The target is an Smr/MutS family protein from Mahella, and the sequence used may be just one of its domains.

Target sequence: MPEIDLHPEFVDFEDAEYELRDFIRRCRNQRNVKKVRIIHGFGNGSMERLVRQVIEEEGYSAGDYHYDWDNWGATILHL

Starting antibody Fv: VH: EVQLVESGGGLVQPGGSLRLSCAASGFTRSNSAMHWVRQAPGKGLEWVASIMPQYGKTYYADSVKGRFTISADTSKNTAYLQMNSLRAEDTAVYYCARIDRYDDDEYIYWGQGTLVTVSS VL: DIQMTQSPSSLSASVGDRVTITCRASQSIGFELAWYQQKPGKAPKLLIYSADTLESGVPSRFSGSRSGTDFTLTISSLQPEDFATYYCQQLASLLSTFGQGTKVEIK

Co-folded model of the target and the binder:
Amino acid sequence: MPEIDLHPEFVDFEDAEYELRDFIRRCRNQRNVKKVRIIHGFGNGSMERLVRQVIEEEGYSAGDYHYDWDNWGATILHL
Amino acid sequence: EVQLVESGGGLVQPGGSLRLSCAASGFTRSNSAMHWVRQAPGKGLEWVASIMPQYGKTYYADSVKGRFTISADTSKNTAYLQMNSLRAEDTAVYYCARIDRYDDDEYIYWGQGTLVTVSS
Amino acid sequence: DIQMTQSPSSLSASVGDRVTITCRASQSIGFELAWYQQKPGKAPKLLIYSADTLESGVPSRFSGSRSGTDFTLTISSLQPEDFATYYCQQLASLLSTFGQGTKVEIK
């Protein structure tokens, strides 16, 4: 399962948004990739909100993503 | 070697209390959720409670909410389940479970279980 | 809560039979389903994760599949060591839930 870590090493949300959008699009075009993990942390919630916004802008709905049962600072997106 | 070891089970009267421990060792990752799952005699598996120690977040099944408290000591890699106001229906083997992930592999580890019997 | 409806509750089969066990989720869970085997007095053993991915060391006669919210565990040729109880678990919610179990017995 591919993953991207947007957790505190990204101080610029515009860079994180670009990297996340690129990651989702690359993974969606791979036939053997059925889901991805997006690590956003659990802090004040700002990165998590960005992640959900980008996911929905990329055409997914609330039924397509959920928290990772192992790491609650991550979202699993079903492509 | 990855291990989960439960302890603290025993016989207790209704209304009583017990504290279960789940000691973890050998896991690749240090920041993972820890889970308690129980199985009543002759019955299926029921998730009970989970904790994510890094974030101090907890979740409980409705059947135990308000009576059970999950906690963790990260310096000991140990999770705890404080069980208060015990009822006969809490009689079960209590397992702890934890995921370990490495590259493209995922493993869900279970302890051996500890028996809690709530009986007059 | 996401409810997992597992069927059948029990079945009888002979060595060499093809066995199929199903779980249905009450809402979309994506691929977040695990299958377990449990023998009496033992902890559950993981067979399949992510709906269709075989755990390391599990025999290739076990397979999993997904069609929408319907999930299937298949044993292609039942062996004597496969007589056990099988459970599914959804991992899509932090309030995780299990199917009721399927006991596979010798005919």
């Amino acid at each position: 399962m591919p993953e991207i870590d947007l957790h505190p090493e990204f101080v610029d949300f515009e860079d994180a948004e670009y990297e996340l959008r690129d990651f989702i699009r690359r993974c969606r075009n791979q036939r053997n990739v059925k889901k991805v993990r997006i690590i956003h942390g659990f802090g004040n919630g700002s990165m998590e909100r960005l992640v959900r916004q980008v996911i929905e802008e990329e055409g997914y709905s609330a039924g397509d993503y959920h928290y990772d049962w192992d790491n609650w600072g991550a979202t699993i997106l079903h492509l | 070697e990855v291990q989960l070891v439960e302890s603290g089970g025993g016989l207790v009267q209704p209304g009583g209390s017990l504290r279960l421990s789940c000691a973890a060792s050998g896991f690749t990752r240090s920041n993972s959720a820890m889970h308690w799952v129980r199985q009543a005699p002759g019955k299926g598996l029921e998730w009970v409670a989970s904790i994510m120690p890094q974030y101090g977040k907890t979740y409980y099944a409705d059947s135990v909410k308000g009576r059970f408290t999950i906690s963790a000591d990260t310096s000991k890699n140990t999770a705890y389940l404080q069980m208060n106001s015990l009822r006969a229906e809490d009689t079960a083997v209590y397992y702890c479970a934890r995921i370990d992930r490495y590259d493209d592999d995922e493993y869900i580890y279970w302890g051996q279980g500890t028996l809690v019997t709530v009986s007059s | 809560d996401i409810q997992m409806t597992q069927s059948p509750s029990s079945l009888s089969a002979s060595v060499g039979d093809r066995v199929t066990i199903t779980c249905r989720a009450s809402q979309s869970i994506g691929f977040e389903l695990a299958w377990y085997q449990q023998k009496p007095g033992k902890a559950p053993k993981l067979l399949i994760y992510s709906a269709d991915t075989l755990e390391s060391g599990v025999p290739s006669r076990f397979s999993g599949s997904r069609s929408g919210t319907d999930f299937t565990l298949t044993i292609s040729s039942l062996q004597p060591e496969d007589f056990a109880t099988y459970y599914c678990q959804q991992l899509a919610s932090l309030l995780s839930t299990f199917g009721q179990g399927t006991k596979v017995e010798i005919k």

Residues are numbered sequentially along each chain, with HC and LC marking the antibody's heavy and light chains. All structures and effects on binding are computational predictions, not experimental measurements.

The site combined a target loop running from D68 to W72 with nearby F42, R37, H66, H78 and the lysine pair K34 and K35. Initially, HC covered F42 and D70, LC faced the lysines and histidines, and both chains met W69 and W72. Each mutant was built from and compared with the reference, the best design up to that point.

## Mutant 1

HC R29F, LC G30I and LC A92Y weakened the modelled interaction, and the complex could not be placed reliably. HC R29 had formed a salt bridge with target D70, which phenylalanine cannot do. LC A92 had rested against target H66 and hydrogen-bonded to it through its backbone, while LC G30 only grazed target H78. Lost charge or added bulk could be responsible.

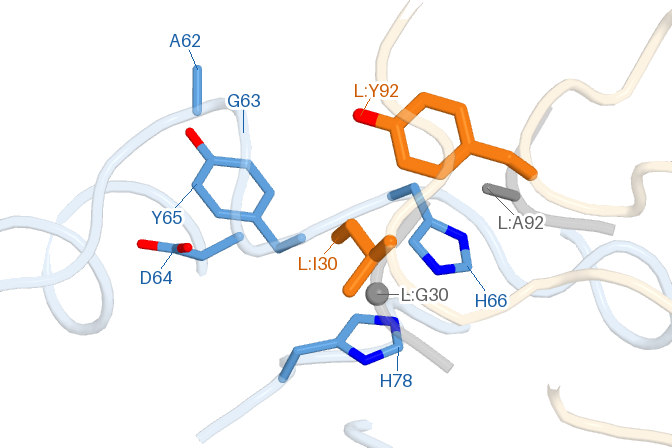
LC A92Y and G30I near target H66 and H78, with old side chains gray, new ones orange and target residues blue. The close-ups each come from a single predicted structure, whose polar contacts are dashed; the description keeps to bonds found in a majority of the models.

## Mutant 2

HC K57I, HC Y102W and LC G30F left predicted binding about the same. HC I57 retained the lysine's contacts with target F42 and W72, and HC 102 had no stable contact in either form. LC F30 reached target G63, D64 and H78, but LC F31 lost H78 and LC A92 no longer lay against H66, possibly offsetting the added surface.

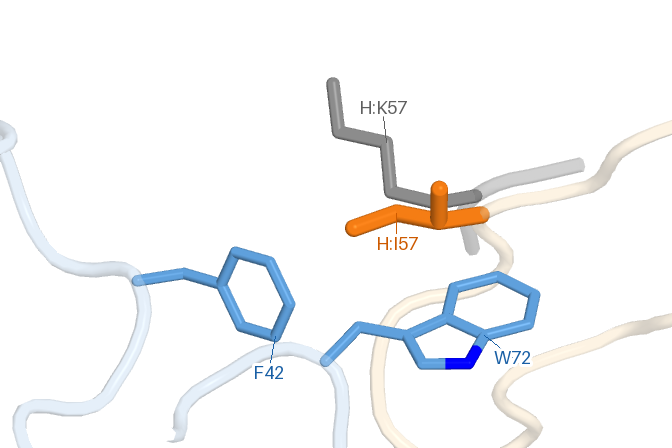
HC K57I beside target F42 and W72.

## Mutant 3

Pairing HC K57I with LC A92L brought a large predicted loss, with no dependable pose. Since HC I57 had been tolerated in mutant 2, suspicion fell on LC L92. The original alanine sat close to target H66, where there may be little room for leucine or tyrosine.

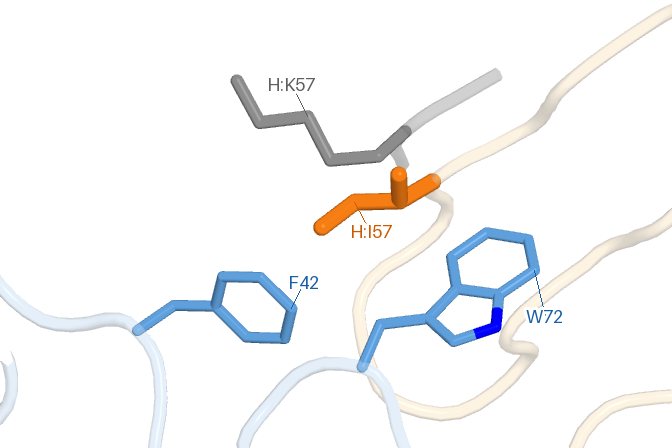
HC K57I with target F42 and W72.

## Mutant 4

With LC E32R and LC T53N, the modelled interaction became much weaker and its geometry uncertain. LC E32 had paired with target K35 and touched H66 and H78, whereas LC T53 only brushed target K34. Putting a positive charge opposite K35 was the likelier cause, though it was not tested alone.

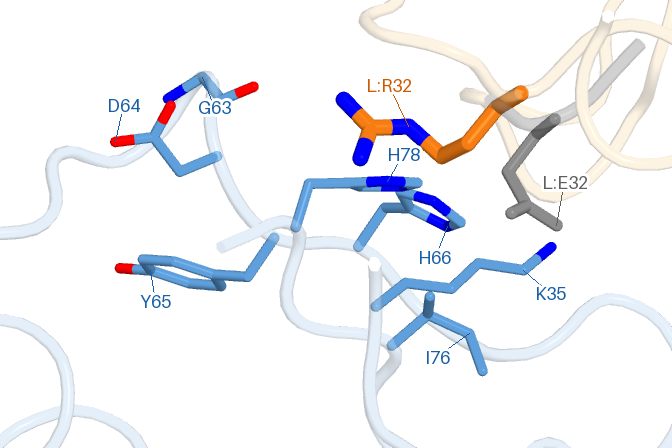
LC E32R near target K35, H66 and H78, overlaid on the earlier design's pose.

## Mutant 5

HC H35F, M52F and Y55M produced a large predicted loss and no trustworthy complex. The original residues had touched target W69 (HC H35), N71 and W72 (HC M52), and F42 and G73 (HC Y55). All the replacements were hydrophobic, suggesting that this aromatic surface needs a matching shape as well.

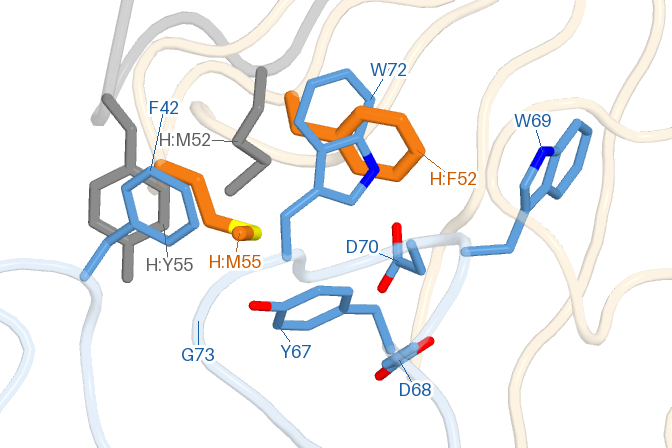
HC Y55M and M52F near target F42 and W72, overlaid on the earlier design's pose.

## Mutant 6

LC L91T made no appreciable difference to predicted binding. The smaller, more polar threonine still touched target W69, so leucine's full bulk seemed unnecessary. Elsewhere, HC S32 lost its hydrogen bond to target D70 at no evident cost.

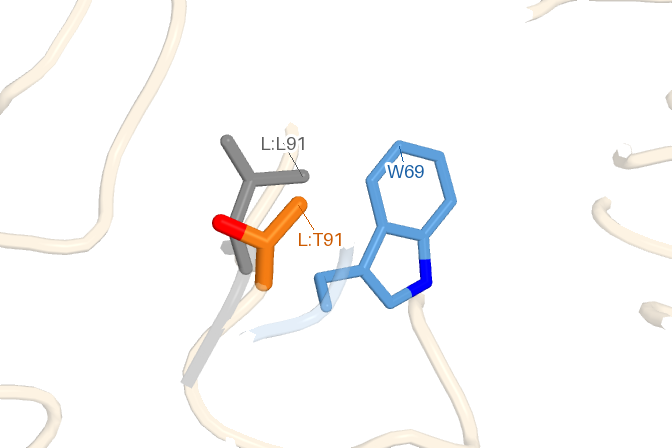
LC L91T beside target W69.

## Mutant 7

The modelled interaction weakened sharply with HC I99V and LC S50L, leaving the pose unresolved. HC I99 had lain against target W69 and D70, and valine shortened it by one carbon. LC S50 had hydrogen-bonded to target K35, and leucine put a larger, nonpolar group beside that charge. The two effects could not be separated here.

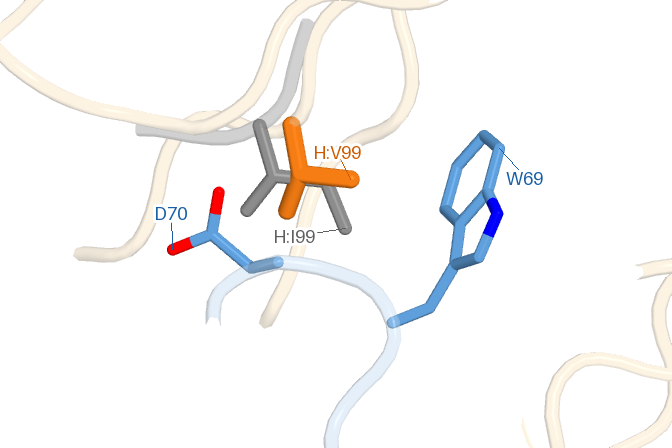
HC I99V near target W69 and D70.

## Mutant 8

After HC Y55K, predicted binding was essentially unchanged. The lysine kept the contact with target F42 but lost G73, while HC M52 gained contact with F42. An aromatic ring therefore appeared dispensable at HC 55.

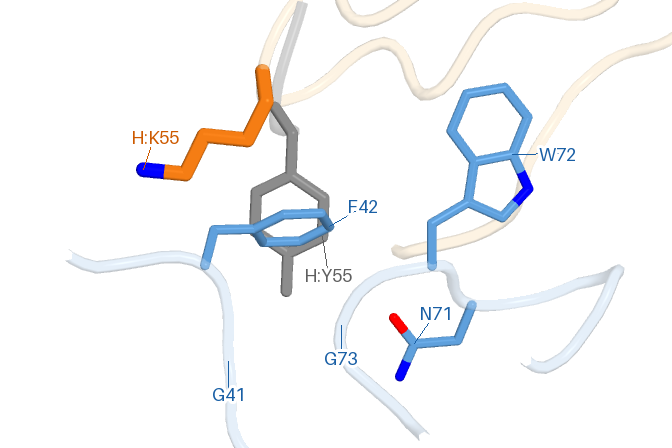
HC Y55K near target F42 and G73.

## Mutant 9

HC K57I and LC T53D gave a predicted gain and became the reference. HC I57 met target F42 and W72 as the lysine had, now without a charge beside the rings. LC D53 turned a marginal contact with target K34 into a salt bridge, and HC R29 switched its salt bridge from target D70 to E3. Added acid near K34 was a plausible explanation, although neither replacement was isolated.

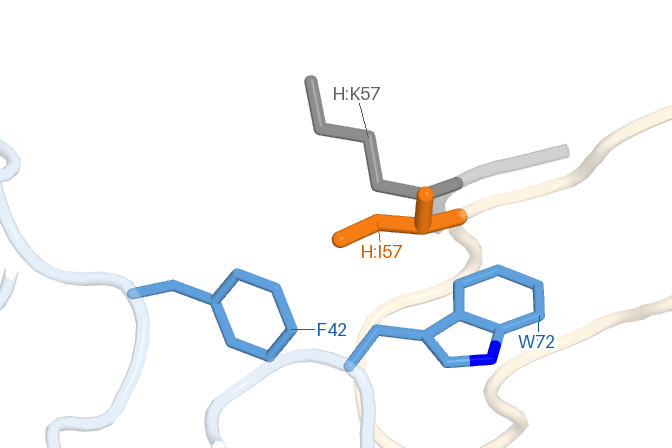
HC K57I next to target F42 and W72.

## Mutant 10

A large predicted loss, without a reliable pose, followed HC T58I, LC E32I and LC L91V. HC T58 had hardly reached target W72, and LC 91, against target W69, had already tolerated a smaller residue. That pointed to LC E32I, which removed the acid paired with target K35, as mutant 4 had done.

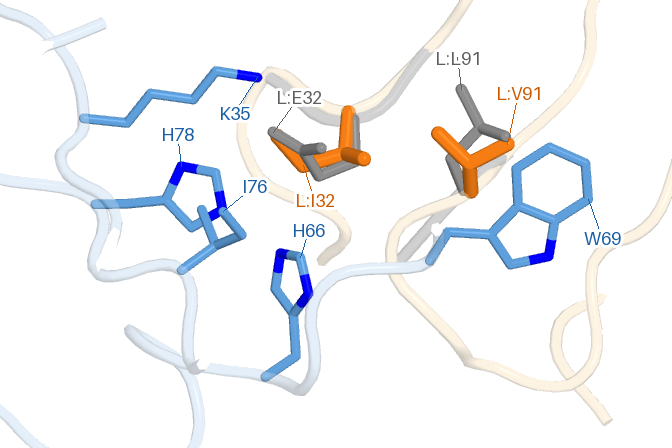
LC E32I and L91V near target K35, H66 and W69, overlaid on the earlier design's pose.

## Mutant 11

HC I108A alone made the modelled interaction far weaker and the placement uncertain. The isoleucine had no persistent target contact, so the contacts did not explain this. It may have supported the conformation of CDR-H3.

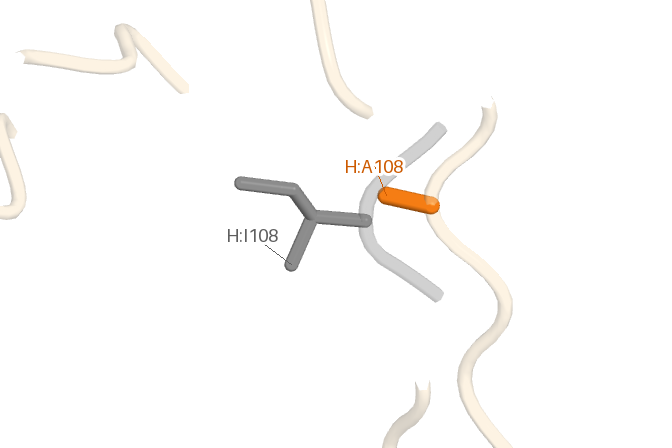
HC I108A, with no target residue close enough to be drawn.

## Mutant 12

Together, HC I99V, LC G30F and LC L91T strengthened the modelled interaction, and all were carried into the new reference. LC F30 covered target G63, D64 and H78, where glycine had offered almost nothing. LC T91 kept target W69, while HC V99 released W69 and kept D70. HC H35 gained a hydrogen bond to target D70 as HC S32 lost one, and HC E106 formed a salt bridge with target R37, though it also approached the like-charged D70.

No single replacement could take the credit. The tolerance of HC V99 here did suggest that LC S50L had been the problem in mutant 7.

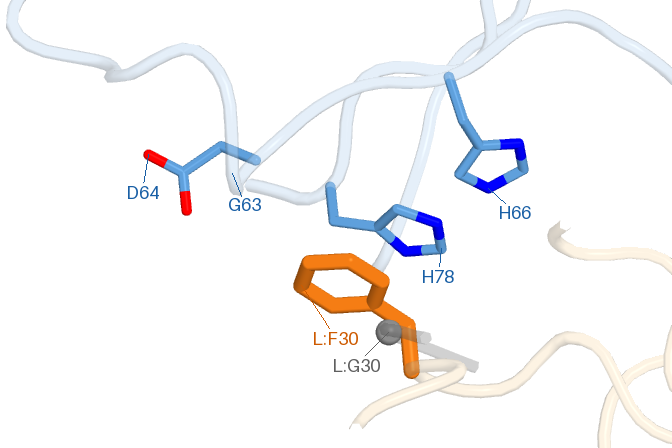
LC G30F beside target G63, D64, H66 and H78.

## Mutant 13

LC F31I, E32Y and L94N led to a large predicted loss, and no pose was well supported. LC F31 had touched target K34, and LC E32 had again supplied a salt bridge to K35. LC L94 had nestled among target Y67, W69 and W72, a setting likely to suit leucine better than polar asparagine. Either of the last two replacements might have sufficed.

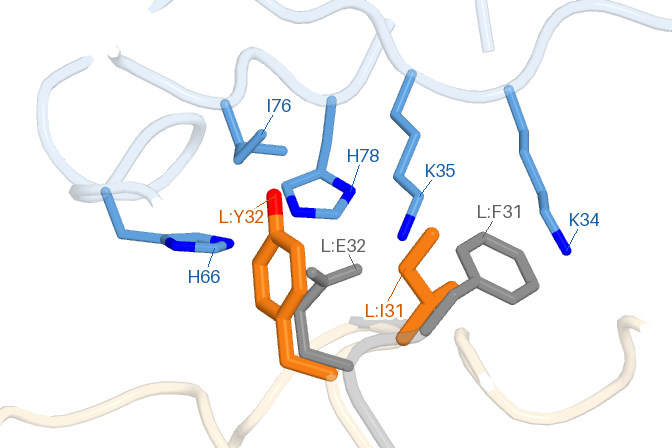
LC E32Y and F31I near target K34, K35 and H78, overlaid on the earlier design's pose.

## Mutant 14

Predicted binding fell with HC I57L and HC R101H. The leucine preserved contact with target F42 and W72. The shorter, mostly neutral histidine still touched target R37 but lost the arginine's salt bridges to D68 and D70. Those bridges probably outweighed any repulsion from R37, although the leucine may also have contributed.

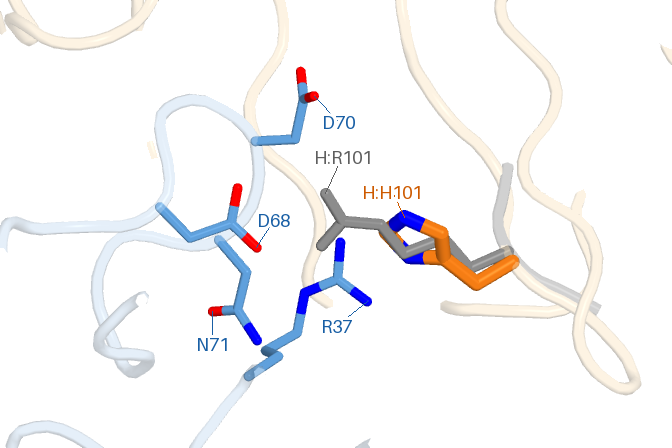
HC R101H near target R37, D68 and D70.

## Mutant 15

HC A33L resulted in a predicted loss. Leucine kept the contacts with target D70 and W72 and added N71, but the alanine's backbone-to-backbone hydrogen bond with D70 disappeared. HC M52 also lost target N71, and HC E106 its salt bridge to R37. The larger side chain probably held the target loop away from the HC backbone.

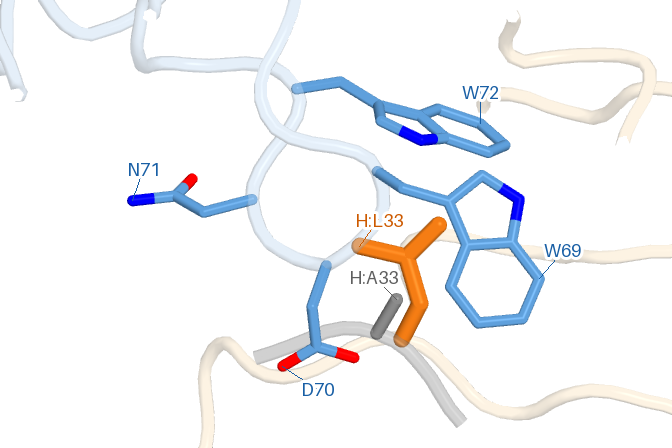
HC A33L beside target D70, N71 and W72.

## Mutant 16

The modelled interaction grew stronger with LC F31D, which became the reference. Phenylalanine had merely lain against target K34, whereas aspartate formed salt bridges with both K34 and K35. LC E32 gained a hydrogen bond to target H78, and LC F30 reached H66. As a lone replacement, this was good evidence that the lysine pair prefers an acid here to a hydrophobic ring.

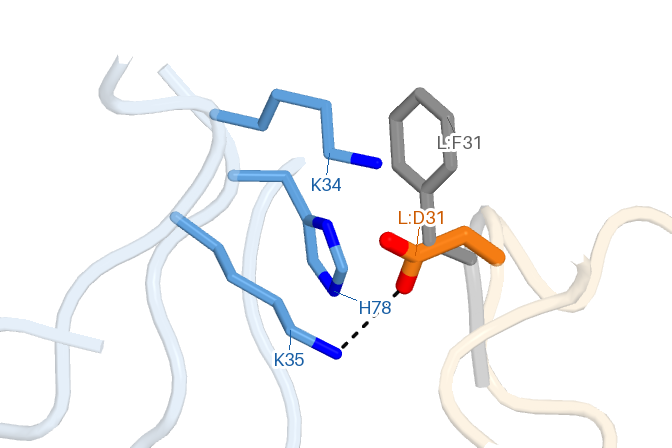
LC F31D near target K34, K35 and H78.

## Mutant 17

HC I57L with LC Q89A weakened the modelled interaction. HC L57 still met target F42 and W72, but LC A89 lost the glutamine's contact with W69. HC W47 also lost W69 and HC H35 its hydrogen bond to D70, despite new contacts such as HC I108 with W69. A loosened pocket around W69 was plausible, but HC I57L, shared with mutant 14, could not be cleared.

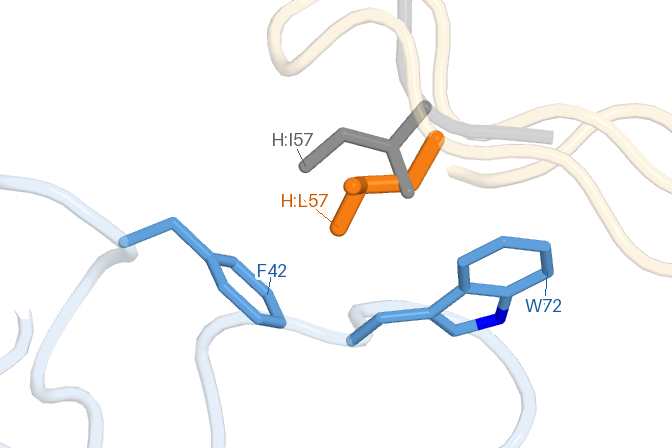
HC I57L beside target F42 and W72.

## Mutant 18

HC A33I and LC S96F caused a large predicted loss. Like leucine before it, HC I33 added target N71 but gave up the backbone hydrogen bond to D70. LC F96 touched target W69 as the serine had, while HC W47 lost that contact and HC V99 gained it. Crowding on both sides of the target loop may explain the size of the drop.

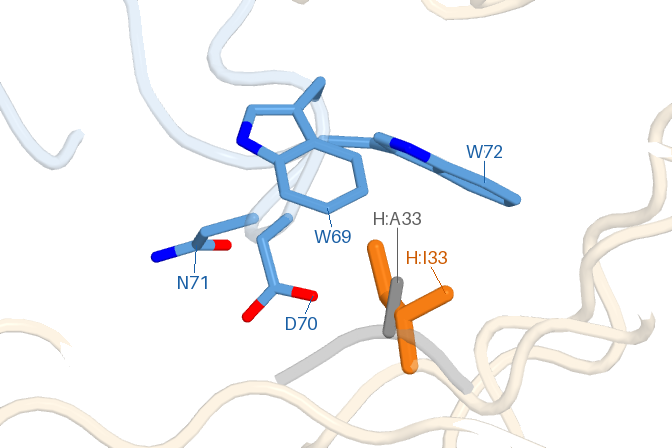
HC A33I beside target W69, D70, N71 and W72.

## What the predictions favor

Mutant 16 was the best design, with a confidently modelled interface and much stronger predicted binding than the start. It carried HC K57I and I99V, and LC G30F, F31D, T53D and L91T.

Final sequence: VH: EVQLVESGGGLVQPGGSLRLSCAASGFTRSNSAMHWVRQAPGKGLEWVASIMPQYGITYYADSVKGRFTISADTSKNTAYLQMNSLRAEDTAVYYCARVDRYDDDEYIYWGQGTLVTVSS VL: DIQMTQSPSSLSASVGDRVTITCRASQSIFDELAWYQQKPGKAPKLLIYSADDLESGVPSRFSGSRSGTDFTLTISSLQPEDFATYYCQQTASLLSTFGQGTKVEIK

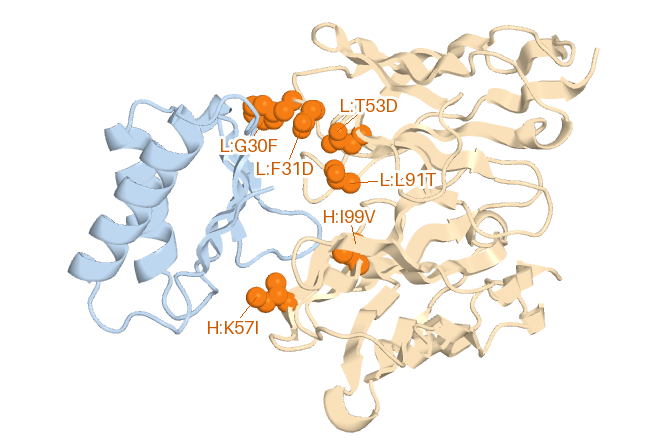
The whole final complex, with the target pale blue, the binder pale orange and side chains that differ from the start as orange spheres.

The predictions favor acids facing target K34 and K35, supplied by LC D31, E32 and D52, with LC S50 as a hydrogen-bond partner. LC D53 arrived with a predicted gain, but its salt bridge was absent from the final model. Next door, LC F30 provided a ring to cover target G63, D64, H66 and H78.

At target D68 and D70, the models favor a long basic side chain, HC R101, with HC E106 pairing with target R37. A small HC A33 appears to permit the backbone hydrogen bond to D70. Target F42 and W72 suit nonpolar partners such as HC M52 and I57, while W69 was enclosed by HC H35 and W47 and LC Q89, T91, L94 and S96.

The predictions argue most directly against enlarging HC A33 or trimming HC I108 to alanine. Combined replacements also caution against removing the charge at LC 32 or HC 101, adding bulk at LC 50, 92 or 96, shortening LC Q89, or making LC 94 polar.